Side-chain swaps in a nanobody against an acyl carrier protein

The starting design was a 125-residue nanobody (VHH), modelled against a largely helical face of an acyl carrier protein from Propionibacteriaceae.

Target sequence: MASTEEIRVDLAEIVNDVAGVAAEDVQLDKSFVDDLGVDSLSMVEIIYACEDKFGVSIPDEDSKNLKTVGDAVAYIERAQA

Starting nanobody: QVQLVESGGGSVQAGGSLRLSCVASGDTFSIKAMGWFRQAPGKEREGVAALLTRSGRTYYADSVKGRFTVSLDNAKNTVYLQMNSLKPEDTALYYCAANTRYRGRYLLPDRYDYWGQGTQVTVSA

Numbering runs sequentially along each chain and follows no antibody scheme. All structures and outcomes here are computed predictions, and none was measured in an experiment.

The binder sat on the target through two loops. In CDR2, L52 packed against target Y48 and D52, while R54 and S55 hydrogen-bonded to target D52, with R54 also reaching the backbone of target K53. R57 lay against target Y48 and formed a salt bridge with target E51.

In CDR3, R101 paired with target E13 and D17. Y102 nestled among target I14, A49, D52 and K53, hydrogen-bonding to D52 and the K53 backbone, and the backbone of R105 hydrogen-bonded to target E45. Each round applied swaps to the running best and was judged against it.

1. Incorporating A33V, L52G and R54E was predicted to reduce affinity sharply. A33 in CDR1 had made no lasting contact, but L52 had covered target Y48 and D52, and R54 had hydrogen-bonded to target D52 and K53. The variant found no reliable pose. Glycine removes a packing surface and glutamate would bring negative charge toward an aspartate, so either could have hurt. The starting design stayed the running best.

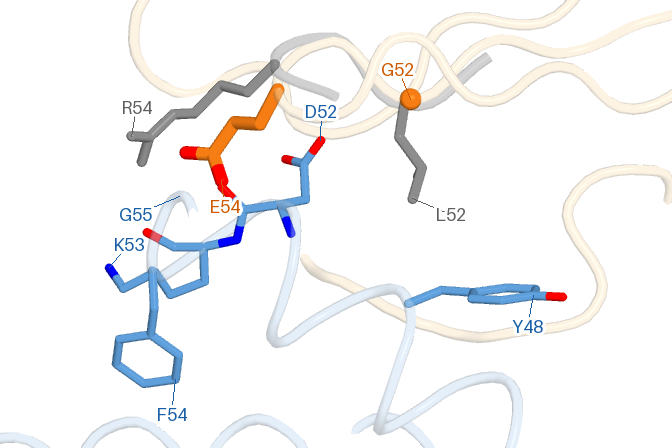
R54E and L52G laid onto the earlier pose near target Y48, D52 and K53, with old side chains gray, new ones orange and target residues blue. In every panel, a dashed line is a polar contact in that particular model; a bond that most other predictions lack is treated as absent in the text.

2. If the binder took on K32T, R103K and Y106R, its predicted engagement with the target was severely impaired. All three old residues were peripheral: K32 in CDR1 grazed target D52, while in CDR3 R103 grazed target D17 and V18, and Y106 target E45. Such light contacts do not explain why the variant had no dependable placement. The swaps were dropped.

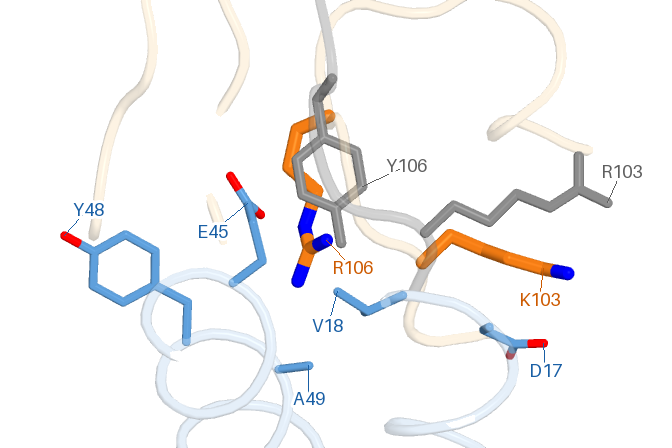
Y106R and R103K with target D17, V18 and E45.

3. With R57L included, the binder was expected to underperform the running best by a wide margin. This CDR2 arginine had both packed on target Y48 and paired with target E51, and with leucine there no convincing pose emerged. Arginine offers a long stem to lie against a ring and a charged tip to meet a carboxylate. Leucine is shorter and uncharged, so it probably could not do both jobs. R57 stayed.

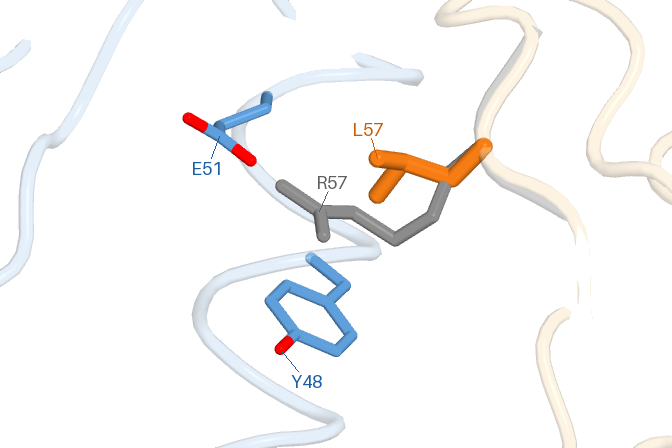
R57L laid onto the earlier pose beside target Y48 and E51.

4. For the R54G variant, the interface was predicted to bind about the same. Glycine gave up the arginine's packing on target D52 and its hydrogen bonds to the target backbone at D52 and K53, but its own backbone still bonded to D52. Elsewhere, binder R105 picked up packing on target L41, which may have offset the loss. With no clear gain, the swap was not kept.

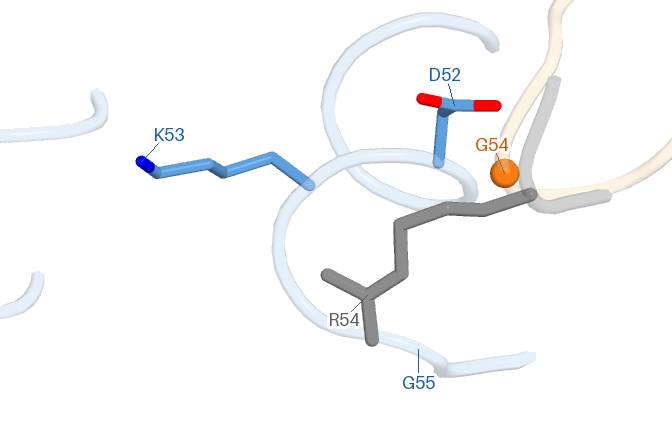
R54G next to target D52, K53 and G55.

5. Incorporating L52I, T53M and G104K was predicted to reduce affinity. The binder adopted a different pose, in which I52 still packed on target D52 but no longer on Y48, and M53 lost the threonine's faint touch on target D52. In CDR3, G104 had skimmed target V18 and E45, whereas K104 packed on target Y48 and paired with E51. A new salt bridge can evidently come with a poorer overall arrangement, and none of these swaps was retained.

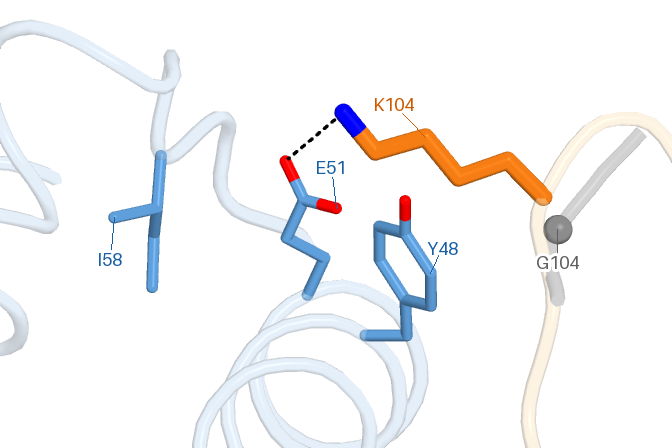
G104K with target Y48, E51 and I58, the old binder laid onto the new pose.

6. When the binder took on L52M, N99T and R105Q, its predicted engagement was enhanced. M52 packed on target Y48 and D52 as leucine had, position 99 in CDR3 stayed without a regular contact, and Q105 kept the backbone hydrogen bond to target E45. Flexible methionine may have fitted the surface more comfortably, but the unchanged contacts neither explain the gain nor single out a swap. All three went forward as the new running best.

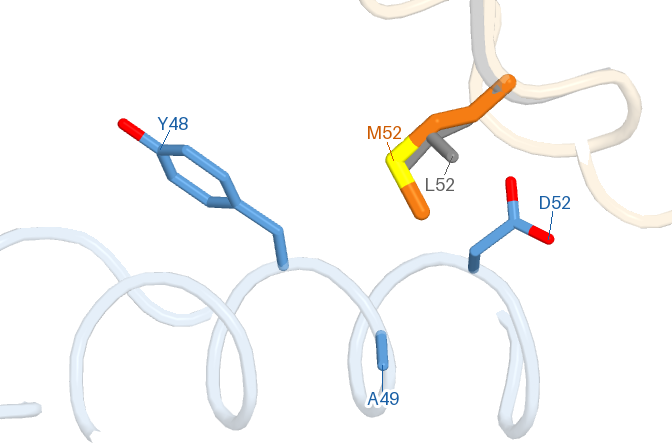
L52M against target Y48, A49 and D52.

7. With G104R included, the binder was expected to track the running best closely. Where glycine had only brushed target E45, arginine formed a salt bridge with target D39 and both packed on and hydrogen-bonded to target S42. Binder Y59 gained packing and a hydrogen bond with target E45, but binder Q105 lost its backbone bond to that residue. The gains and the loss seem to have cancelled, and G104 remained.

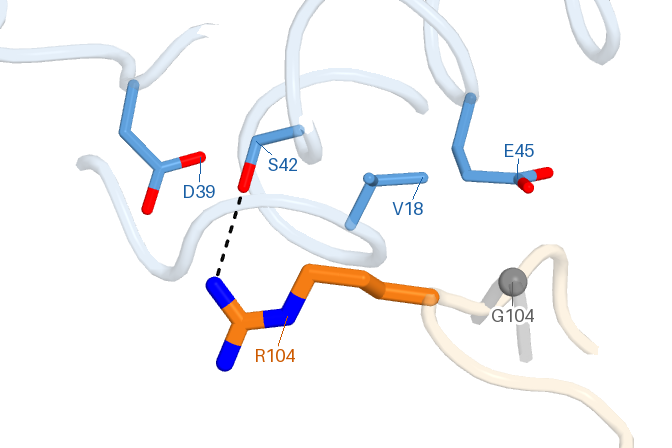
G104R among target V18, D39, S42 and E45.

8. For the T53R variant, the interface was predicted to bind better. Threonine and arginine alike made only glancing contact with target D52, so no new interaction accounts for the result. Extra positive charge in CDR2 might suit the acidic surface around target E51 and D52 even without a salt bridge, though that is only an inference. T53R joined the running best.

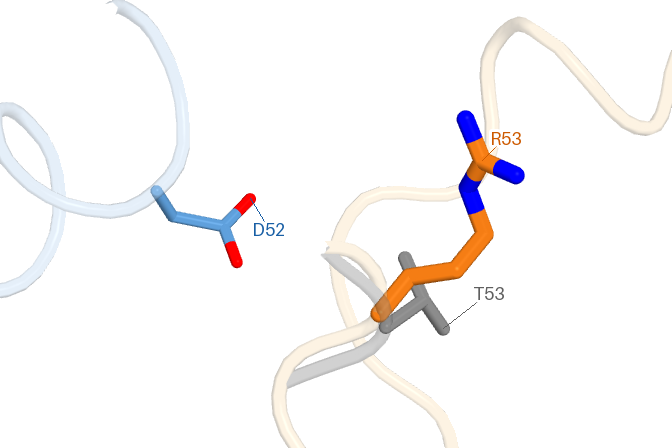
T53R beside target D52.

9. Incorporating R53K, R103L and Q105M was predicted to reduce affinity greatly. The binder's new lysine grazed target D52 just as the arginine had. L103 packed on target D17, which R103 had only brushed, while binder R101 lost its own packing there. M105 lacked the backbone hydrogen bond to target E45, and binder K32 came close to the like-charged target K53. Any of these shifts could have contributed, and the set was discarded.

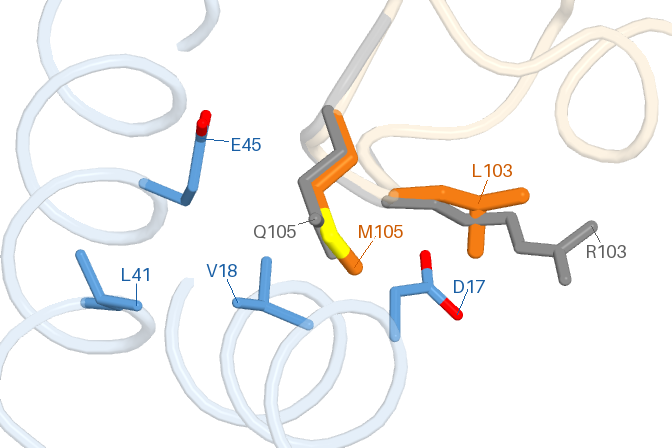
R103L and Q105M with target D17, V18, L41 and E45.

10. If the binder took on Y59I, R101K and Q105H, its modelled engagement was badly impaired. Y59 in CDR2 had lightly touched target E45 and Y48, R101 had packed on target D17, and Q105 had bonded to target E45 through its backbone. The variant could not be placed with confidence. Lysine keeps arginine's charge but lacks its flat tip, which may have mattered at target D17, although the other swaps could equally be responsible. None was kept.

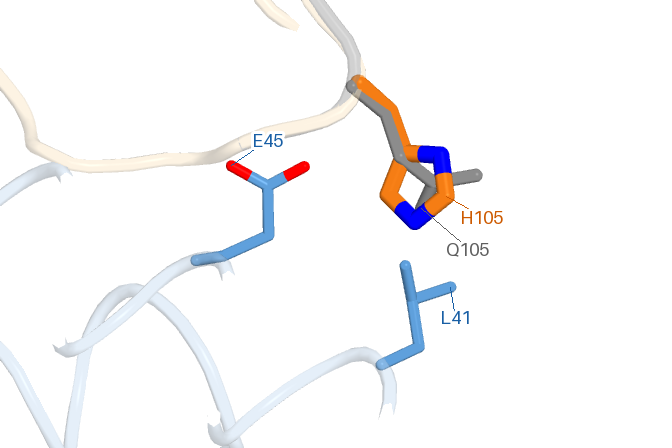
Q105H laid onto the earlier pose near target L41 and E45.

11. With R103K, G104H and Q105R included, the binder was expected to fall far short of the running best. K103 skimmed target V18 and E45 instead of D17 and V18. H104 added packing on target V18 and E45, and binder Y59 gained a hydrogen bond to E45. However, R105 merely grazed target L41 and lost the backbone bond to E45. Arginine had made that bond in the starting design, so the neighbouring swaps may have displaced the loop. The running best stood.

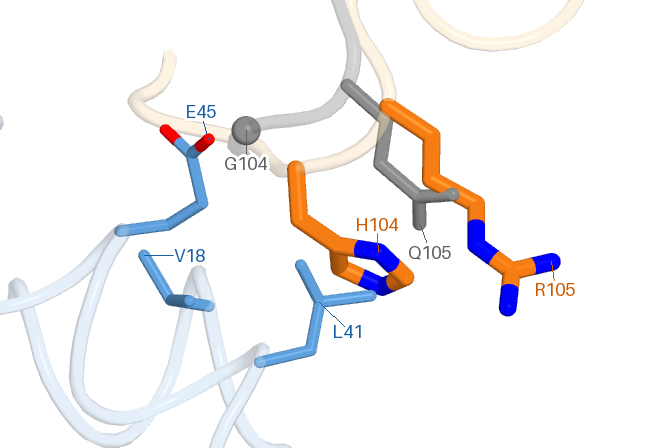
G104H and Q105R with target V18, L41 and E45.

12. For the R54N, Y102L and G104N variant, the interface was predicted to bind far worse. R54 had held target D52 and the K53 backbone, Y102 had packed among target I14, A49, D52 and K53, and G104 had hardly met target E45. No trustworthy pose remained. Leucine has neither tyrosine's ring nor its hydrogen-bonding hydroxyl, making it a plausible culprit, but it was not tested alone. All three swaps were left behind.

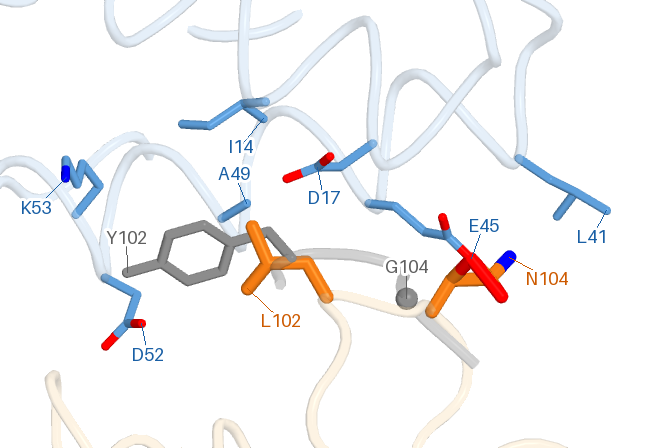
Y102L and G104N near target I14, E45, A49, D52 and K53.

13. Incorporating R54S was predicted to reduce affinity steeply. Serine kept the backbone hydrogen bond to target D52 but lost the packing on it and the bond to the target K53 backbone. Glycine had lost much the same in round 4 at no clear cost, so these contacts alone do not explain the drop. Glycine's backbone freedom could matter, as could the different background, since that earlier variant still had R105 to pack on target L41. R54 was retained.

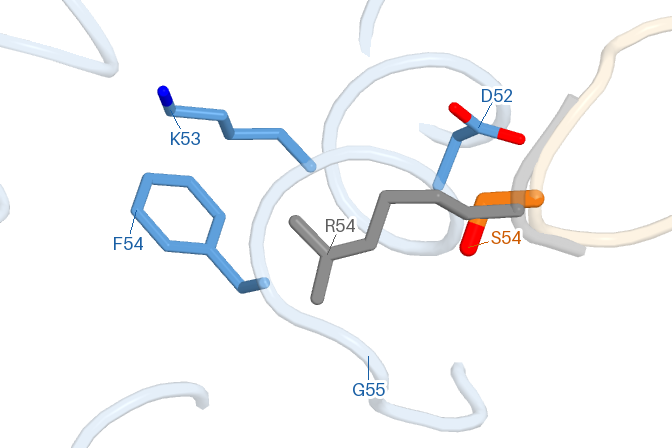
R54S next to target D52, K53 and G55.

14. If the binder took on Y102G, its predicted engagement was heavily impaired. The tyrosine had spanned target I14, A49, D52 and K53 and hydrogen-bonded to the last two. Without that side chain, the binder had no well-defined position on the target. This single swap suggests that Y102 was an anchor, with its ring covering a small nonpolar patch, though glycine may also have loosened CDR3. The tyrosine stayed.

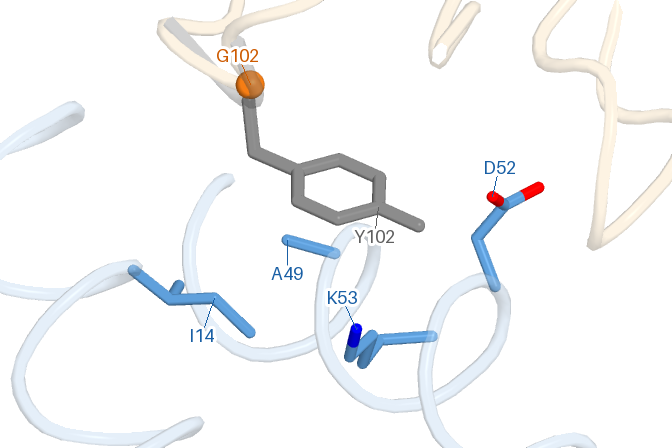
Y102G laid onto the earlier pose by target I14, A49, D52 and K53.

15. With R54D, S55R and D113A included, the binder was expected to trail the running best by a long way. R54 and S55 had both packed on and hydrogen-bonded to target D52, whereas D113 in CDR3 had no persistent contact. The variant settled on no reliable pose. Aspartate could repel target D52, and arginine might be too bulky for the place serine occupied, but the effects cannot be separated. The swaps were dropped.

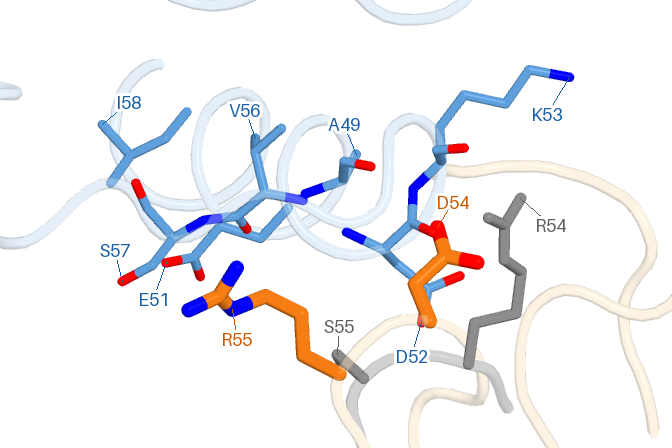
S55R and R54D laid onto the earlier pose near target E51, D52 and K53.

16. For the Y102N variant, the interface was predicted to bind much worse. As with glycine, no credible pose replaced the tyrosine's contacts with target I14, A49, D52 and K53. Asparagine can form hydrogen bonds, but it is probably too short and polar to cover the isoleucine and alanine while also reaching the aspartate. Polarity alone did not appear to be enough, and Y102 remained.

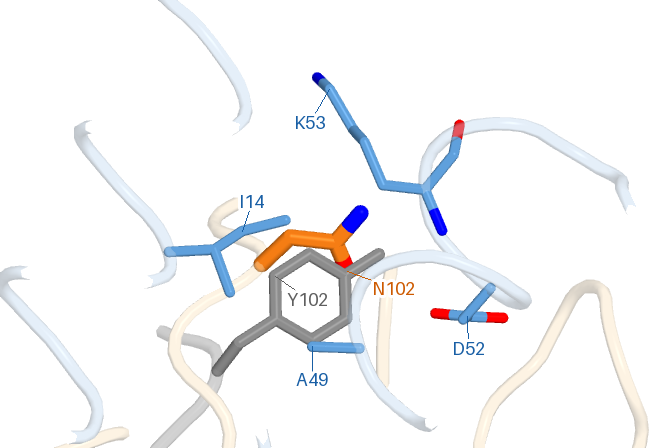
Y102N with target I14, A49, D52 and K53.

17. Incorporating Q105W was predicted to boost affinity. Glutamine had contributed a backbone hydrogen bond to target E45. Tryptophan preserved that bond and added packing on target V18, L41, S42 and E45. Its broad indole ring probably helped by covering the nonpolar valine and leucine without pulling the backbone out of place, a combination that methionine had not achieved in round 9. Q105W entered the running best.

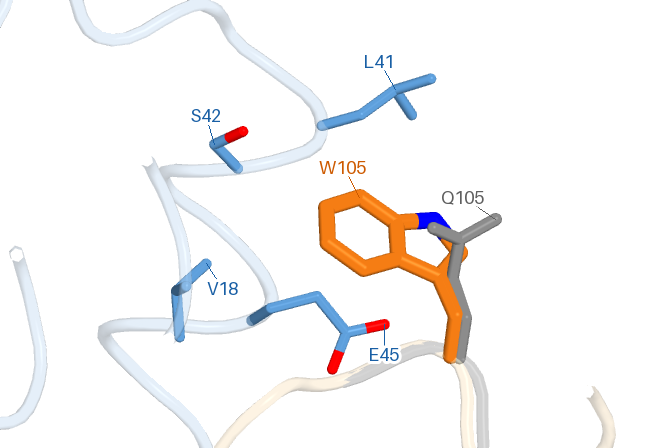
Q105W against target V18, L41, S42 and E45.

18. When the binder took on R57F, its predicted engagement was drastically impaired. Phenylalanine could in principle stack against target Y48, but it cannot replace the arginine's salt bridge to target E51, and the variant had no dependable pose. Together with R57L, this suggests that nonpolar packing was insufficient at this CDR2 position and that the charged tip mattered. R57 was kept.

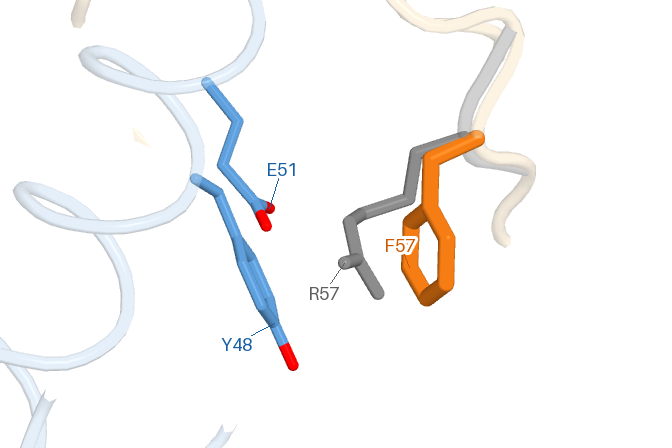
R57F laid onto the earlier pose beside target Y48 and E51.

19. With R101W, Y102F and Y106M included, the binder was expected to do far worse than the running best. R101 had packed on and paired with target D17, Y102 had hydrogen-bonded to target D52 and the K53 backbone, and Y106 had brushed target E45. No convincing placement emerged. Tryptophan removes the charge and phenylalanine the hydroxyl, so this round cannot show whether the ring alone would suffice at 102. The swaps were not carried forward.

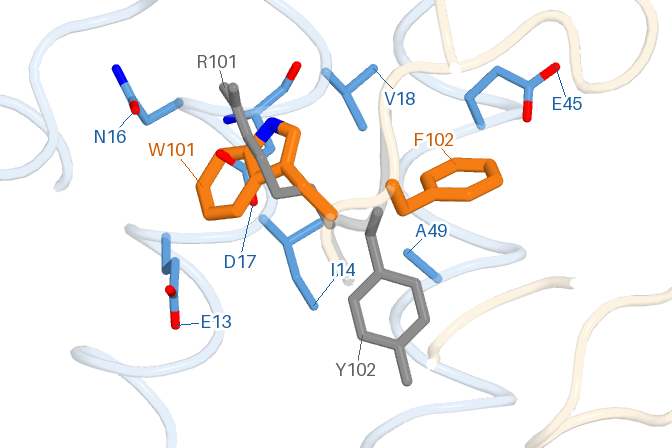
Y102F and R101W laid onto the earlier pose near target I14, D17 and A49.

The best design overall came from round 17 and differed from the start by L52M, T53R, N99T and R105W, the last by way of glutamine. Its interface was modelled with confidence, and it was predicted to bind far better than the starting nanobody.

Final sequence: QVQLVESGGGSVQAGGSLRLSCVASGDTFSIKAMGWFRQAPGKEREGVAALMRRSGRTYYADSVKGRFTVSLDNAKNTVYLQMNSLKPEDTALYYCAATTRYRGWYLLPDRYDYWGQGTQVTVSA

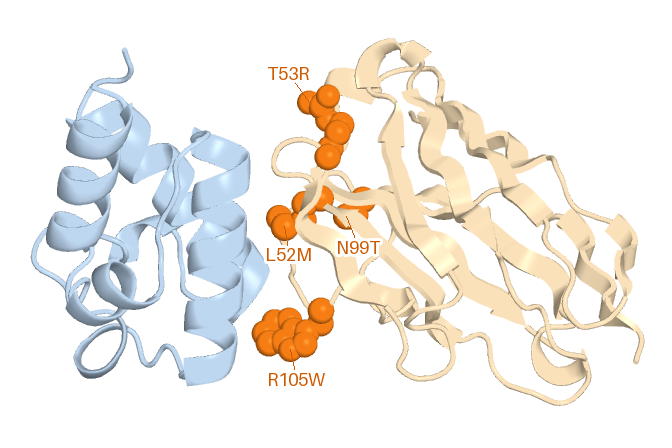
The whole final complex, with the target pale blue, the binder pale orange and the side chains that differ from the start as orange spheres.

For this target, the predictions favor a binder that meets acidic side chains with charge or hydrogen bonds while covering the nonpolar patches between them. In CDR3, that means tyrosine at 102 across target I14, A49, D52 and K53, and tryptophan at 105 over target V18 and L41, with its backbone bonded to target E45. Arginine at 101 suits target D17, although it was never swapped alone.

In CDR2, they favor arginine at 57 to span target Y48 and E51, and a nonpolar side chain such as methionine at 52 against target Y48 and D52. R54 and S55 supply hydrogen bonds around target D52, though glycine at 54 was tolerated in the starting design. Arginine at 53 is also favored, despite making little direct contact.

The predictions argue against small side chains at 102, nonpolar replacements at 57 and serine at 54. More tentatively, since the evidence came from combined swaps, they disfavor acids at 54 and CDR3 changes that cost the backbone bond to target E45. Larger side chains at 104 made new contacts in several variants, but none of those variants was predicted to bind better.